# Interface mutations in an antibody Fv modeled against a Dialister protein

The target was the replication initiator protein A domain protein from Dialister.

Target sequence: MGGKARKPFPPWQSSRKDDGFNMLSNTLTHSEAFRCLSGKQKSLYLLCMQQLRAVMNPRKIYPSVDQVCRDDTFFLTFSTACNDGLYKVKSESTFRRDMAKLQEVGLIRCISNGKNRRIKSVYQMSSGWQAYKLENTLAK

Starting Fv, numbered sequentially along each chain: VH: QVQLVQSGAEVKKPGASVKVSCKASGYPFTVLPIHWVRQAPGQGLEWMGYINPQTGSTKYNEKFKGKATMTSDTSASTAYMELSSLRSDDTAVYYCARSAITNYALDYWGQGTTVTVSS VL: DIVMTQSPSTLSASVGDRVTITCKASQSVDNFLAWYQQKPGKAPKLLISDATKLASGVPSRFSGSGSGTEFTLTISSLQPDDFATYFCQQSQLLLSTFGQGTKLEIK

The predicted pose of the binder on its target:
């Protein structure tokens, strides 16, 4: 009948029939941009990927946020990162520095800083990491 | 090494259209947006919009919706901007420019294409 | 729409002078501000991104400051090569606006 069922996840991957997942290509994980990240920064990138669906139409509540109606935008607050267990409550400066590192290597971009307006900052996934090595690692 | 090379000057009559090209080299073309900026004679810079070559997604300044059409050809590493229904006040230099890796500042620019619309 | 207003429109100065150009936004653009230099007949050149970050290859006599609605480009000791027109640009939320420009002329 409605044969919409995906191939099941292996048991070590999910206990659910229909479950979300994050894709990490070998090109990304072997890139200089990704390899220069700390373990925590790599985990932070995974958390960013998990947020992509948080910026769906029902969640566009900020007046100055245009419909950059792309599945590639997301919110991530320090509170969310703490609730995930990735950061301790007193580690906001570390969180901000790690988010800045993800931007430096071209994995994400900040497109709206909501801090001074008491709204969530908006981030966008970026392909710029593919150009990162040309400008940053091989200078003598 | 990063370079944006634009097509040559164009002279057009009112009502015609023009398509300006911007060929990129020295980096993977699809990984950074291409913006278009115009400058009328003796005037400042005016942002027209951008294209994301990876997705084909565009964003236009409202002023140019319906006037400008931005496209790209990934096999040719080239972005295009077409202006329709040209008027004399469309006479300007048109630049393409690339977004930087870390932000949306425009770190590399084409040499500009002069479009002259005269009756 | 965010309006970017530069002042002054024209500035006369001598080699060695310290000059300051101001850009004011009609609403906060946080630090999403860039400065460009343009010489007659040439494309603009990026000087400053993120309000304060000096672009590669740009002399250290150029500096940027400010955040939110007011921004300043400063040239600490003007050189002959610095006589040009300067533009600010905001890019918050992927929508961009340039200031009207400031022409820096030799006195």
């Amino acid at each position: 009948m409605g044969g919409k069922a995906r191939k099941p996840f292996p048991p070590w991957q999910s206990s659910r029939k229909d479950d979300g997942f994050n894709m990490l290509s070998n090109t990304l994980t072997h890139s200089e941009a990704f390899r220069c990240l700390s373990g925590k920064q790599k985990s932070l990138y995974l958390l960013c990927m998990q947020q992509l669906r948080a910026v769906m139409n029902p969640r566009k509540i900020y007046p100055s946020v245009d419909q950059v109606c792309r599945d590639d935008t997301f919110f991530l607050t320090f509170s969310t990162a703490c609730n995930d267990g990735l950061y301790k409550v007193k580690s906001e400066s570390t969180f901000r520095r790690d988010m800045a590192k993800l931007q430096e290597v071209g994995l994400i971009r900040c497109i709206s800083n909501g801090k001074n307006r008491r709204i969530k900052s908006v981030y966008q996934m970026s392909s710029g990491w593919q150009a990162y090595k040309l400008e940053n690692t091989l200078a003598k | 090494q990063v370079q944006l090379v634009q097509s040559g000057a164009e002279v057009k009559k009112p009502g015609a259209s023009v398509k300006v090209s911007c060929k990129a080299s020295g980096y993977p073309f699809t990984v950074l947006p291409i913006h278009w900026v115009r400058q009328a004679p003796g005037q400042g810079l005016e942002w027209m919009g951008y294209i994301n070559p990876q997705t084909g997604s565009t964003k236009y300044n409202e002023k140019f919706k319906g006037k400008a059409t931005m496209t790209s050809d990934t096999s040719a590493s080239t972005a295009y901007m077409e202006l329709s229904s040209l008027r004399s006040d469309d006479t300007a230099v048109y630049y393409c420019a690339r977004s930087a890796i870390t932000n949306y500042a425009l770190d590399y620019w084409g040499q500009g294409t002069t479009v002259t619309v005269s009756s | 729409d965010i309006v970017m207003t530069q002042s002054p429109s024209t500035l006369s100065a001598s080699v060695g002078d310290r000059v300051t150009i101001t850009c004011k936004a009609s609403q906060s653009v946080d630090n999403f501000l860039a400065w460009y230099q343009q010489k007659p007949g040439k494309a603009p050149k990026l000087l400053i991104s993120d309000a304060t970050k000096l672009a590669s290859g740009v002399p250290s006599r150029f500096s940027g400051s400010g955040s939110g609605t007011e921004f300043t480009l400063t040239i600490s000791s003007l050189q002959p090569d610095d006589f040009a027109t300067y533009f600010c640009q905001q890019s918050q939320l992927l929508l961009s606006t340039f200031g009207q420009g400031t022409k820096l002329e030799i006195k």

All structures were computed rather than measured, so every effect on binding is a prediction.

## The heavy-chain loops

The first variant carried heavy-chain P28V/P33W/I101H. P28 and I101 had rested against target A131, while P33 had only grazed target R109. Binding was predicted to be impaired, and the starting sequence remained the working design. No reliable arrangement of the complex emerged, so contacts could not show which mutation was responsible.

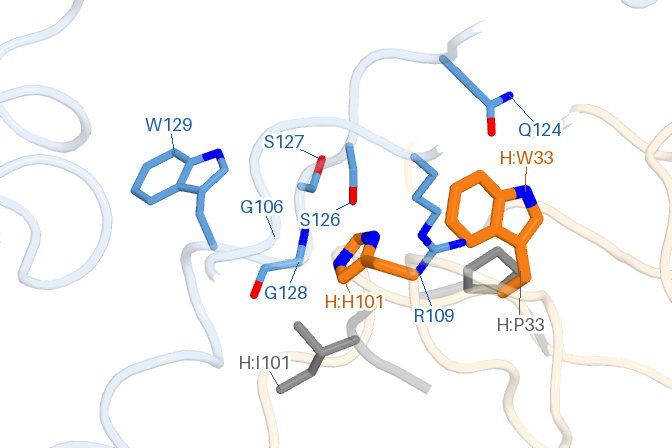
Heavy-chain I101H and P33W are overlaid on the earlier pose near target R109 and S127, with old side chains gray, new ones orange and target residues blue. Only one of the repeated predictions is pictured each time, with dashes for its possible hydrogen bonds; the discussion ignores those that don't recur across predictions.

Heavy-chain V31N/Q54L/S99D replaced a valine lying against target S127 and Q130, a glutamine hydrogen-bonded to S127, and a serine at the edge of target R109. Owing to these mutations, the modeled complex weakened. Its geometry was uncertain, and the three effects could not be separated.

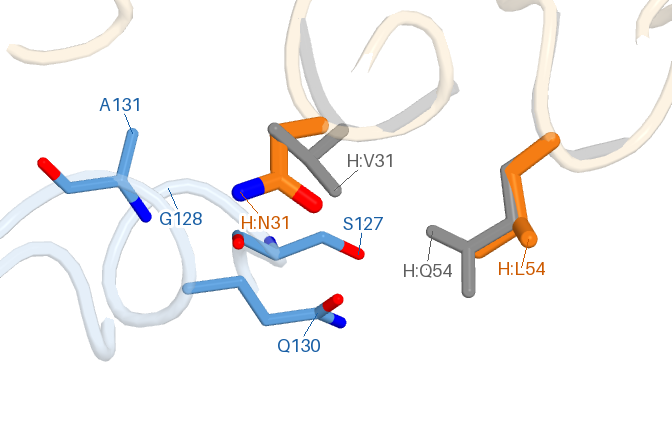
Heavy-chain V31N and Q54L are overlaid on the earlier pose beside target S127 and Q130.

## The first loop of each chain

Light-chain F32L altered a CDR-L1 phenylalanine that lay across target C110, I111, S112 and N113. Modeling suggested that the Fv gained a great deal of affinity, and F32L entered the working design. Leucine touched only target I111, but light-chain N31 acquired a hydrogen bond to target N113, and light-chain Q92 settled against target S112. The smaller side chain probably let its neighbors approach this strand and the loop after it.

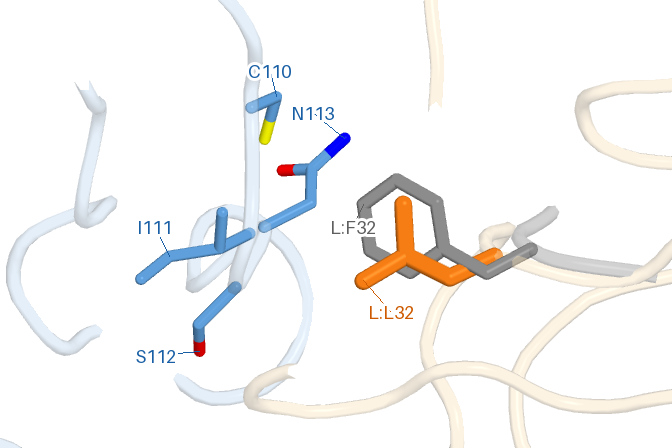
Light-chain F32L is shown against target C110, I111, S112 and N113.

Heavy-chain L32N changed a CDR-H1 leucine in marginal contact with target R109, G128 and A131. By the model's reckoning, this variant was a much weaker binder than the working design. It could not be placed with confidence. Such light contacts hardly explained the loss, although the leucine may have supported the loop's shape in a way that polar asparagine could not.

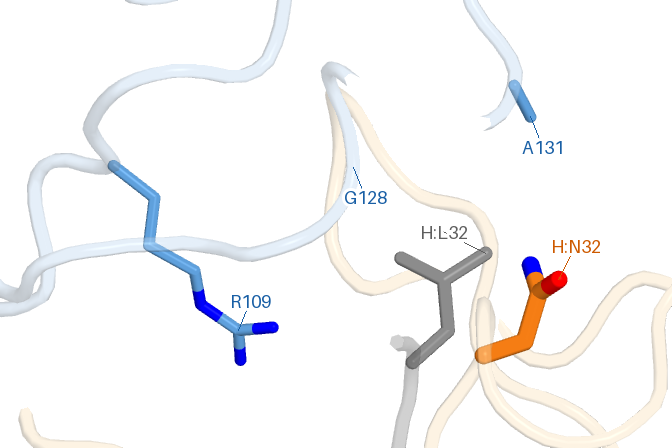
Heavy-chain L32N is shown near target R109, G128 and A131.

## The light chain along the target strand

Light-chain L93D replaced a CDR-L3 leucine that touched target V68 and S112 and shared a backbone hydrogen bond with target I111. When it was introduced into the working design, predicted binding declined. The backbone bond survived, and heavy-chain T102 gained a bond to the backbone of target E104, but the leucine's packing disappeared. Light-chain D30 and N31 also lost their hydrogen bonds to target N113, and D30 its salt bridge with target R117. A charge at this partly hydrophobic site apparently unsettled the neighboring loop.

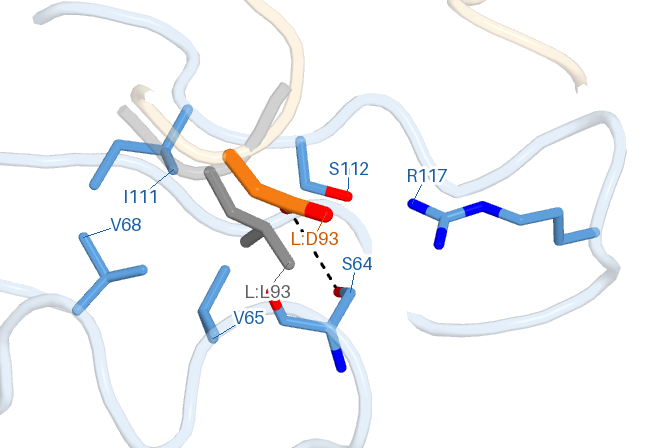
Light-chain L93D is shown with target V68, I111, S112 and R117.

Light-chain S91D altered a serine that scarcely reached target I111. The computed affinity roughly equaled that of the working design, and the mutation was not kept. Aspartate remained just as peripheral, which probably explained why the charge was tolerated.

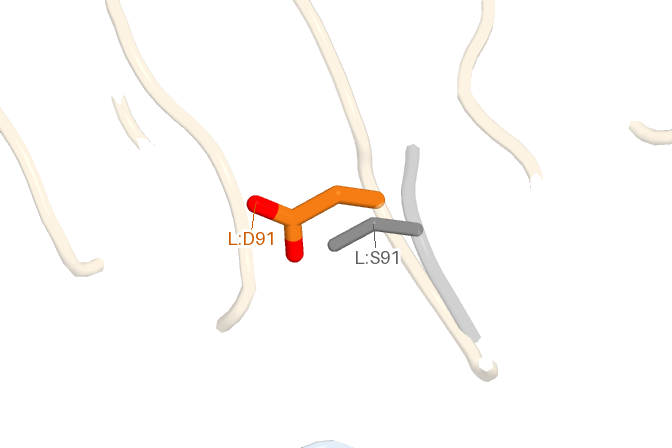
Light-chain S91D is shown with no target residue close enough to be drawn.

Light-chain D30Y/Q92L/L93K replaced the aspartate bonded to target N113 and R117, the glutamine hydrogen-bonded to target S112, and the leucine against target V68 and S112. In predicted binding, the variant was severely impaired. The model gave no dependable pose. Removing two polar partners and adding a charge were all plausible costs, but none was isolated.

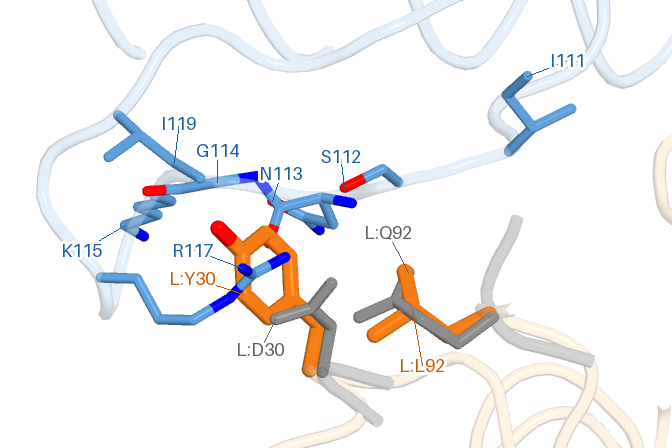
Light-chain D30Y and Q92L are overlaid on the earlier pose near target S112, N113 and R117.

## The heavy chain against the target helices

Heavy-chain V31W enlarged a residue that fitted against target S127 and Q130 and bonded to S127 through its backbone. Owing to this mutation, the complex was predicted to weaken greatly. Its structure was left unresolved, but the indole ring was probably too large for the space beside this helix.

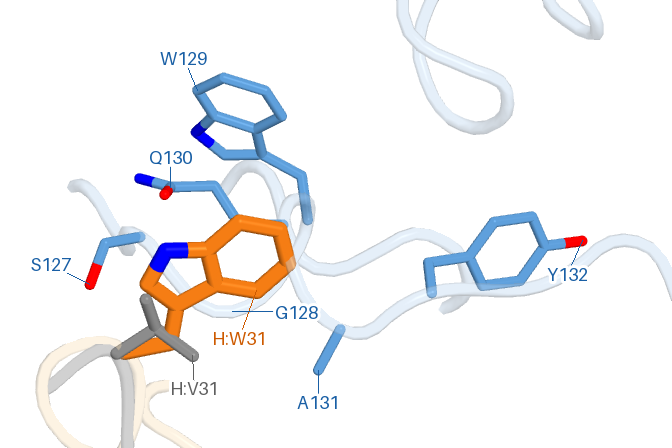
Heavy-chain V31W is overlaid on the earlier pose beside target S127 through Y132.

Heavy-chain T102P changed a CDR-H3 threonine that leaned on target Q103 and E104. Modeling suggested that the Fv lost much of its affinity. Proline retained only the E104 contact, and heavy-chain V31 lost its backbone bond to target S127. Because proline restricts the backbone and lacks both an amide hydrogen and a hydroxyl, it may have changed how the heavy chain sat.

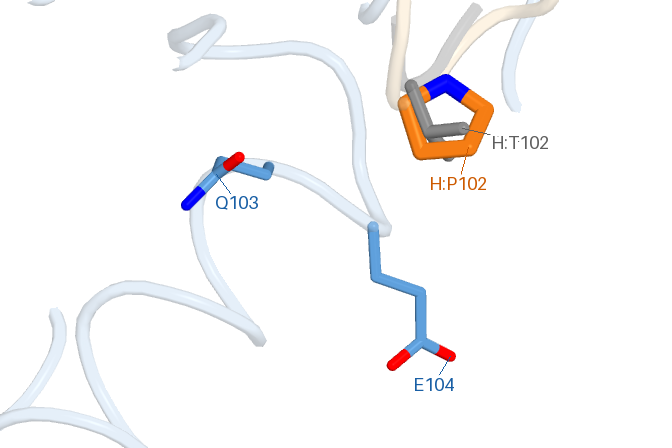
Heavy-chain T102P is shown with target Q103 and E104.

## CDR-L3 and the flanking loops

Light-chain L94G removed a side chain that lay against target V68 and I111. By the model's reckoning, the variant bound more weakly than the working design. Glycine only brushed I111, suggesting a loss of hydrophobic packing, perhaps compounded by a more flexible loop.

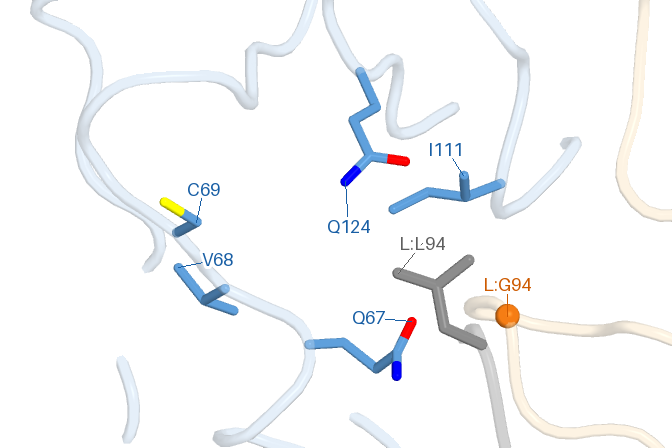
Light-chain L94G is shown near target V68 and I111.

The next variant joined heavy-chain T30V to light-chain D30I/L93T. T30 had skimmed target S127, D30 had bonded to target N113 and R117, and L93 had engaged target V68, I111 and S112. When these mutations were introduced, modeled binding declined sharply. No trustworthy pose resulted. Isoleucine could not preserve the salt bridge, but its share of the loss remained unknown.

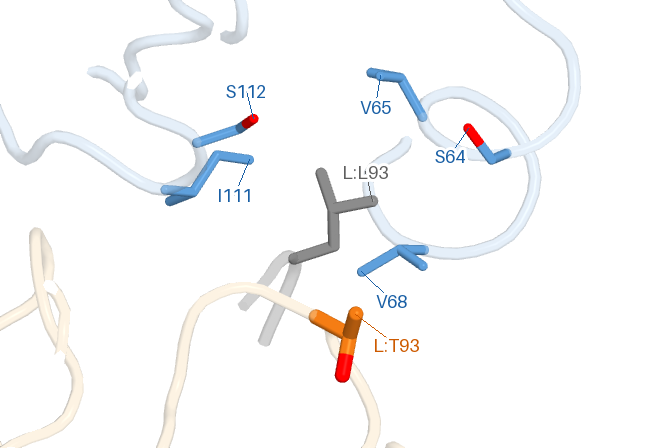
Light-chain L93T is overlaid on the earlier pose near target V68, I111 and S112.

## CDR-H1 and CDR-H3

Heavy-chain V31A shortened the valine beside target S127 and Q130. The predicted affinity exceeded that of the working design, and V31A was carried forward with light-chain F32L. Alanine kept the backbone bond to S127 and the contact with Q130, while adding a backbone-to-backbone hydrogen bond with target G128. Together with the tryptophan result, this suggested that a small side chain let the two main chains meet.

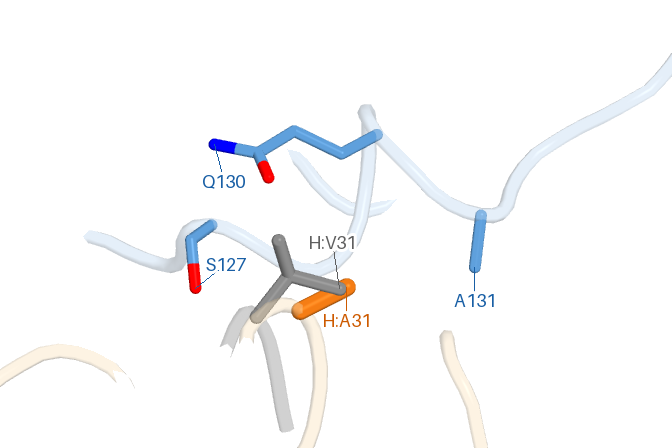
Heavy-chain V31A is shown with target S127, Q130 and A131.

Heavy-chain S99M/T102S/Y104N altered CDR-H3. S99 had barely reached target R109, T102 had rested on target Q103 and E104, and Y104 had lain against R109 while hydrogen-bonding to target Q124. Binding was computed to be improved, and all three mutations joined the working design.

M99 now packed against R109, and S102 bonded to the backbone of E104. N104 stayed against R109 and exchanged the Q124 bond for bonds to R109 and the backbone of target C110. Heavy-chain L32 also reached target G128, and light-chain L32 reached target S112. A closer overall fit seemed likely, although no single mutation could be credited.

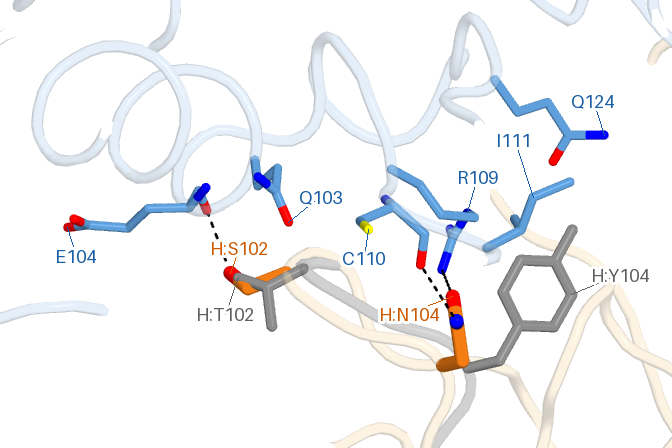
Heavy-chain Y104N and T102S are shown with target E104, R109, C110 and Q124.

## The edges of the interface

Light-chain S91D was tested in this new background, where the serine still only grazed target I111. With the mutation, the modeled complex stayed about as stable as before, and serine was retained. Aspartate again made little contact, and heavy-chain N104 lost its packing against target R109 without evident cost.

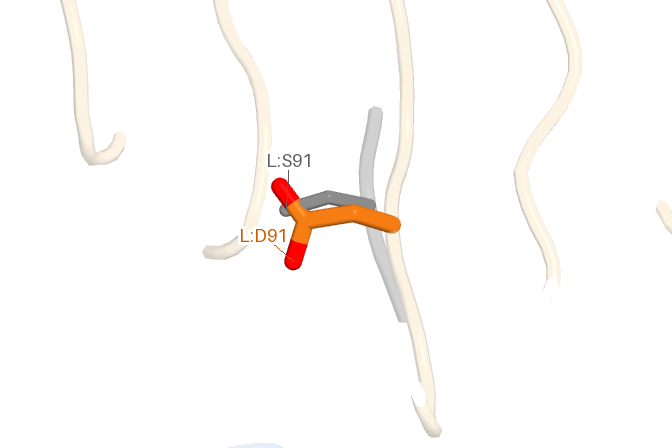
Light-chain S91D is shown without target residues, none lying near enough to draw.

Heavy-chain P28T/S102P was combined with light-chain L93F. P28 had touched target Q130 and A131, S102 had bonded to target E104, and L93 had lain along target I111 and S112. Modeling suggested a large loss of affinity. F93 additionally reached target Y62, P63, V68 and V122, while T28 bonded to the backbone of Q130 but left A131. P102 lost the E104 bond, and packing lapsed between heavy-chain Q54 and target S127 and between light-chain Q92 and target S112. Proline was a likely contributor, given its earlier effect alone, so the value of phenylalanine remained open.

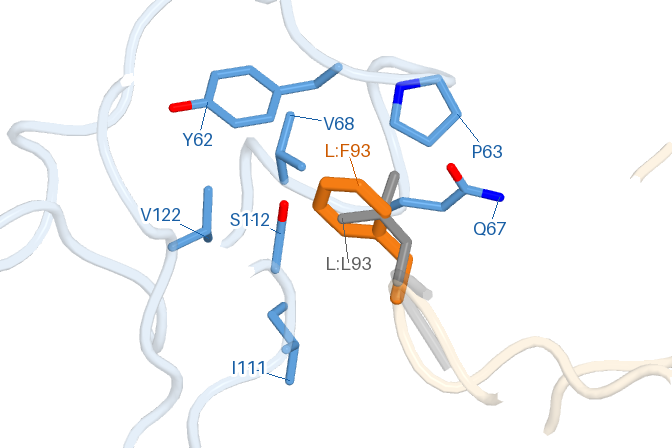
Light-chain L93F is shown among target Y62, P63, V68, I111 and V122.

Heavy-chain L32Y replaced the leucine now resting on target G128. By the model's reckoning, the variant was a weaker binder than the working design. Tyrosine lay against target A131 instead. New contacts linked heavy-chain T30 to target Q130, heavy-chain I101 to G128, and light-chain L93 to target V122. However, heavy-chain A31 lost both backbone bonds, and heavy-chain P28 left Q130. The ring probably displaced CDR-H1, and since asparagine had also fared poorly, the site appeared to suit a medium-sized hydrophobic residue.

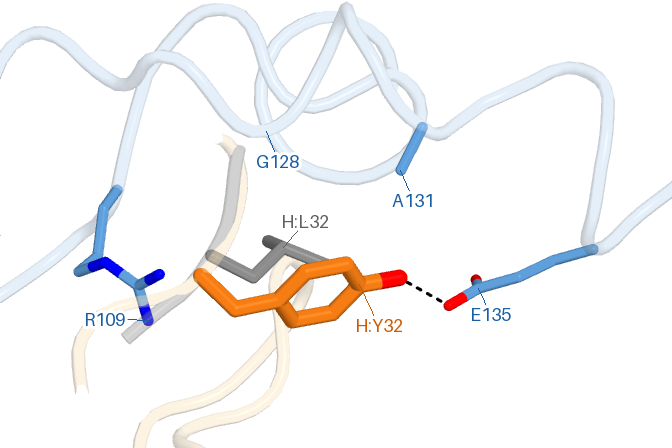
Heavy-chain L32Y is shown near target R109, G128 and A131.

## The interface as a whole

The best design combined light-chain F32L with heavy-chain V31A/S99M/T102S/Y104N. It had a confidently modeled interface and was predicted to bind far better than the starting Fv.

Final sequence: VH: QVQLVQSGAEVKKPGASVKVSCKASGYPFTALPIHWVRQAPGQGLEWMGYINPQTGSTKYNEKFKGKATMTSDTSASTAYMELSSLRSDDTAVYYCARMAISNNALDYWGQGTTVTVSS VL: DIVMTQSPSTLSASVGDRVTITCKASQSVDNLLAWYQQKPGKAPKLLISDATKLASGVPSRFSGSGSGTEFTLTISSLQPDDFATYFCQQSQLLLSTFGQGTKLEIK

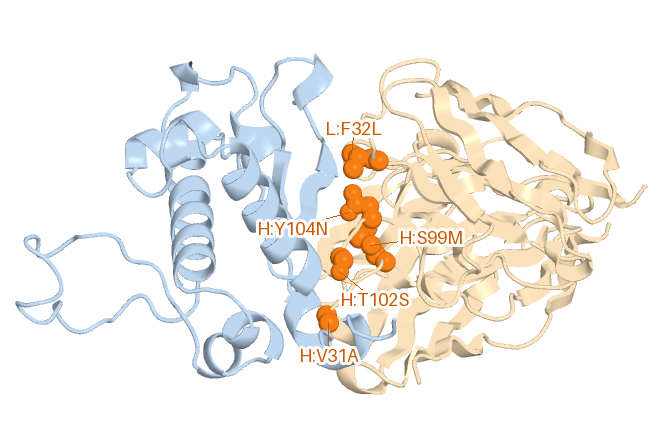
The final complex is shown with the target pale blue, the Fv pale orange and side chains that differ from the start as orange spheres.

The predictions favored a close approach to the target's R109–S112 strand and nearby helices. On the light chain, this meant leucine rather than phenylalanine at 32, and hydrophobic leucines at 93 and 94 around target I111. Light-chain D30, N31 and Q92 supplied polar partners for target S112, N113 and R117, although none was tested alone. Light-chain position 91 accepted serine or aspartate.

On the heavy chain, the predictions favored a small residue at 31 and leucine at 32, allowing backbone bonds to target S127 and G128. In CDR-H3 they favored, as a set, methionine at 99 against target R109 and small polar residues at 102 and 104 that bonded to target E104, R109 and C110. They disfavored aromatic bulk at heavy-chain 31 or 32, asparagine at heavy-chain 32, proline at heavy-chain 102, aspartate at light-chain 93 and glycine at light-chain 94.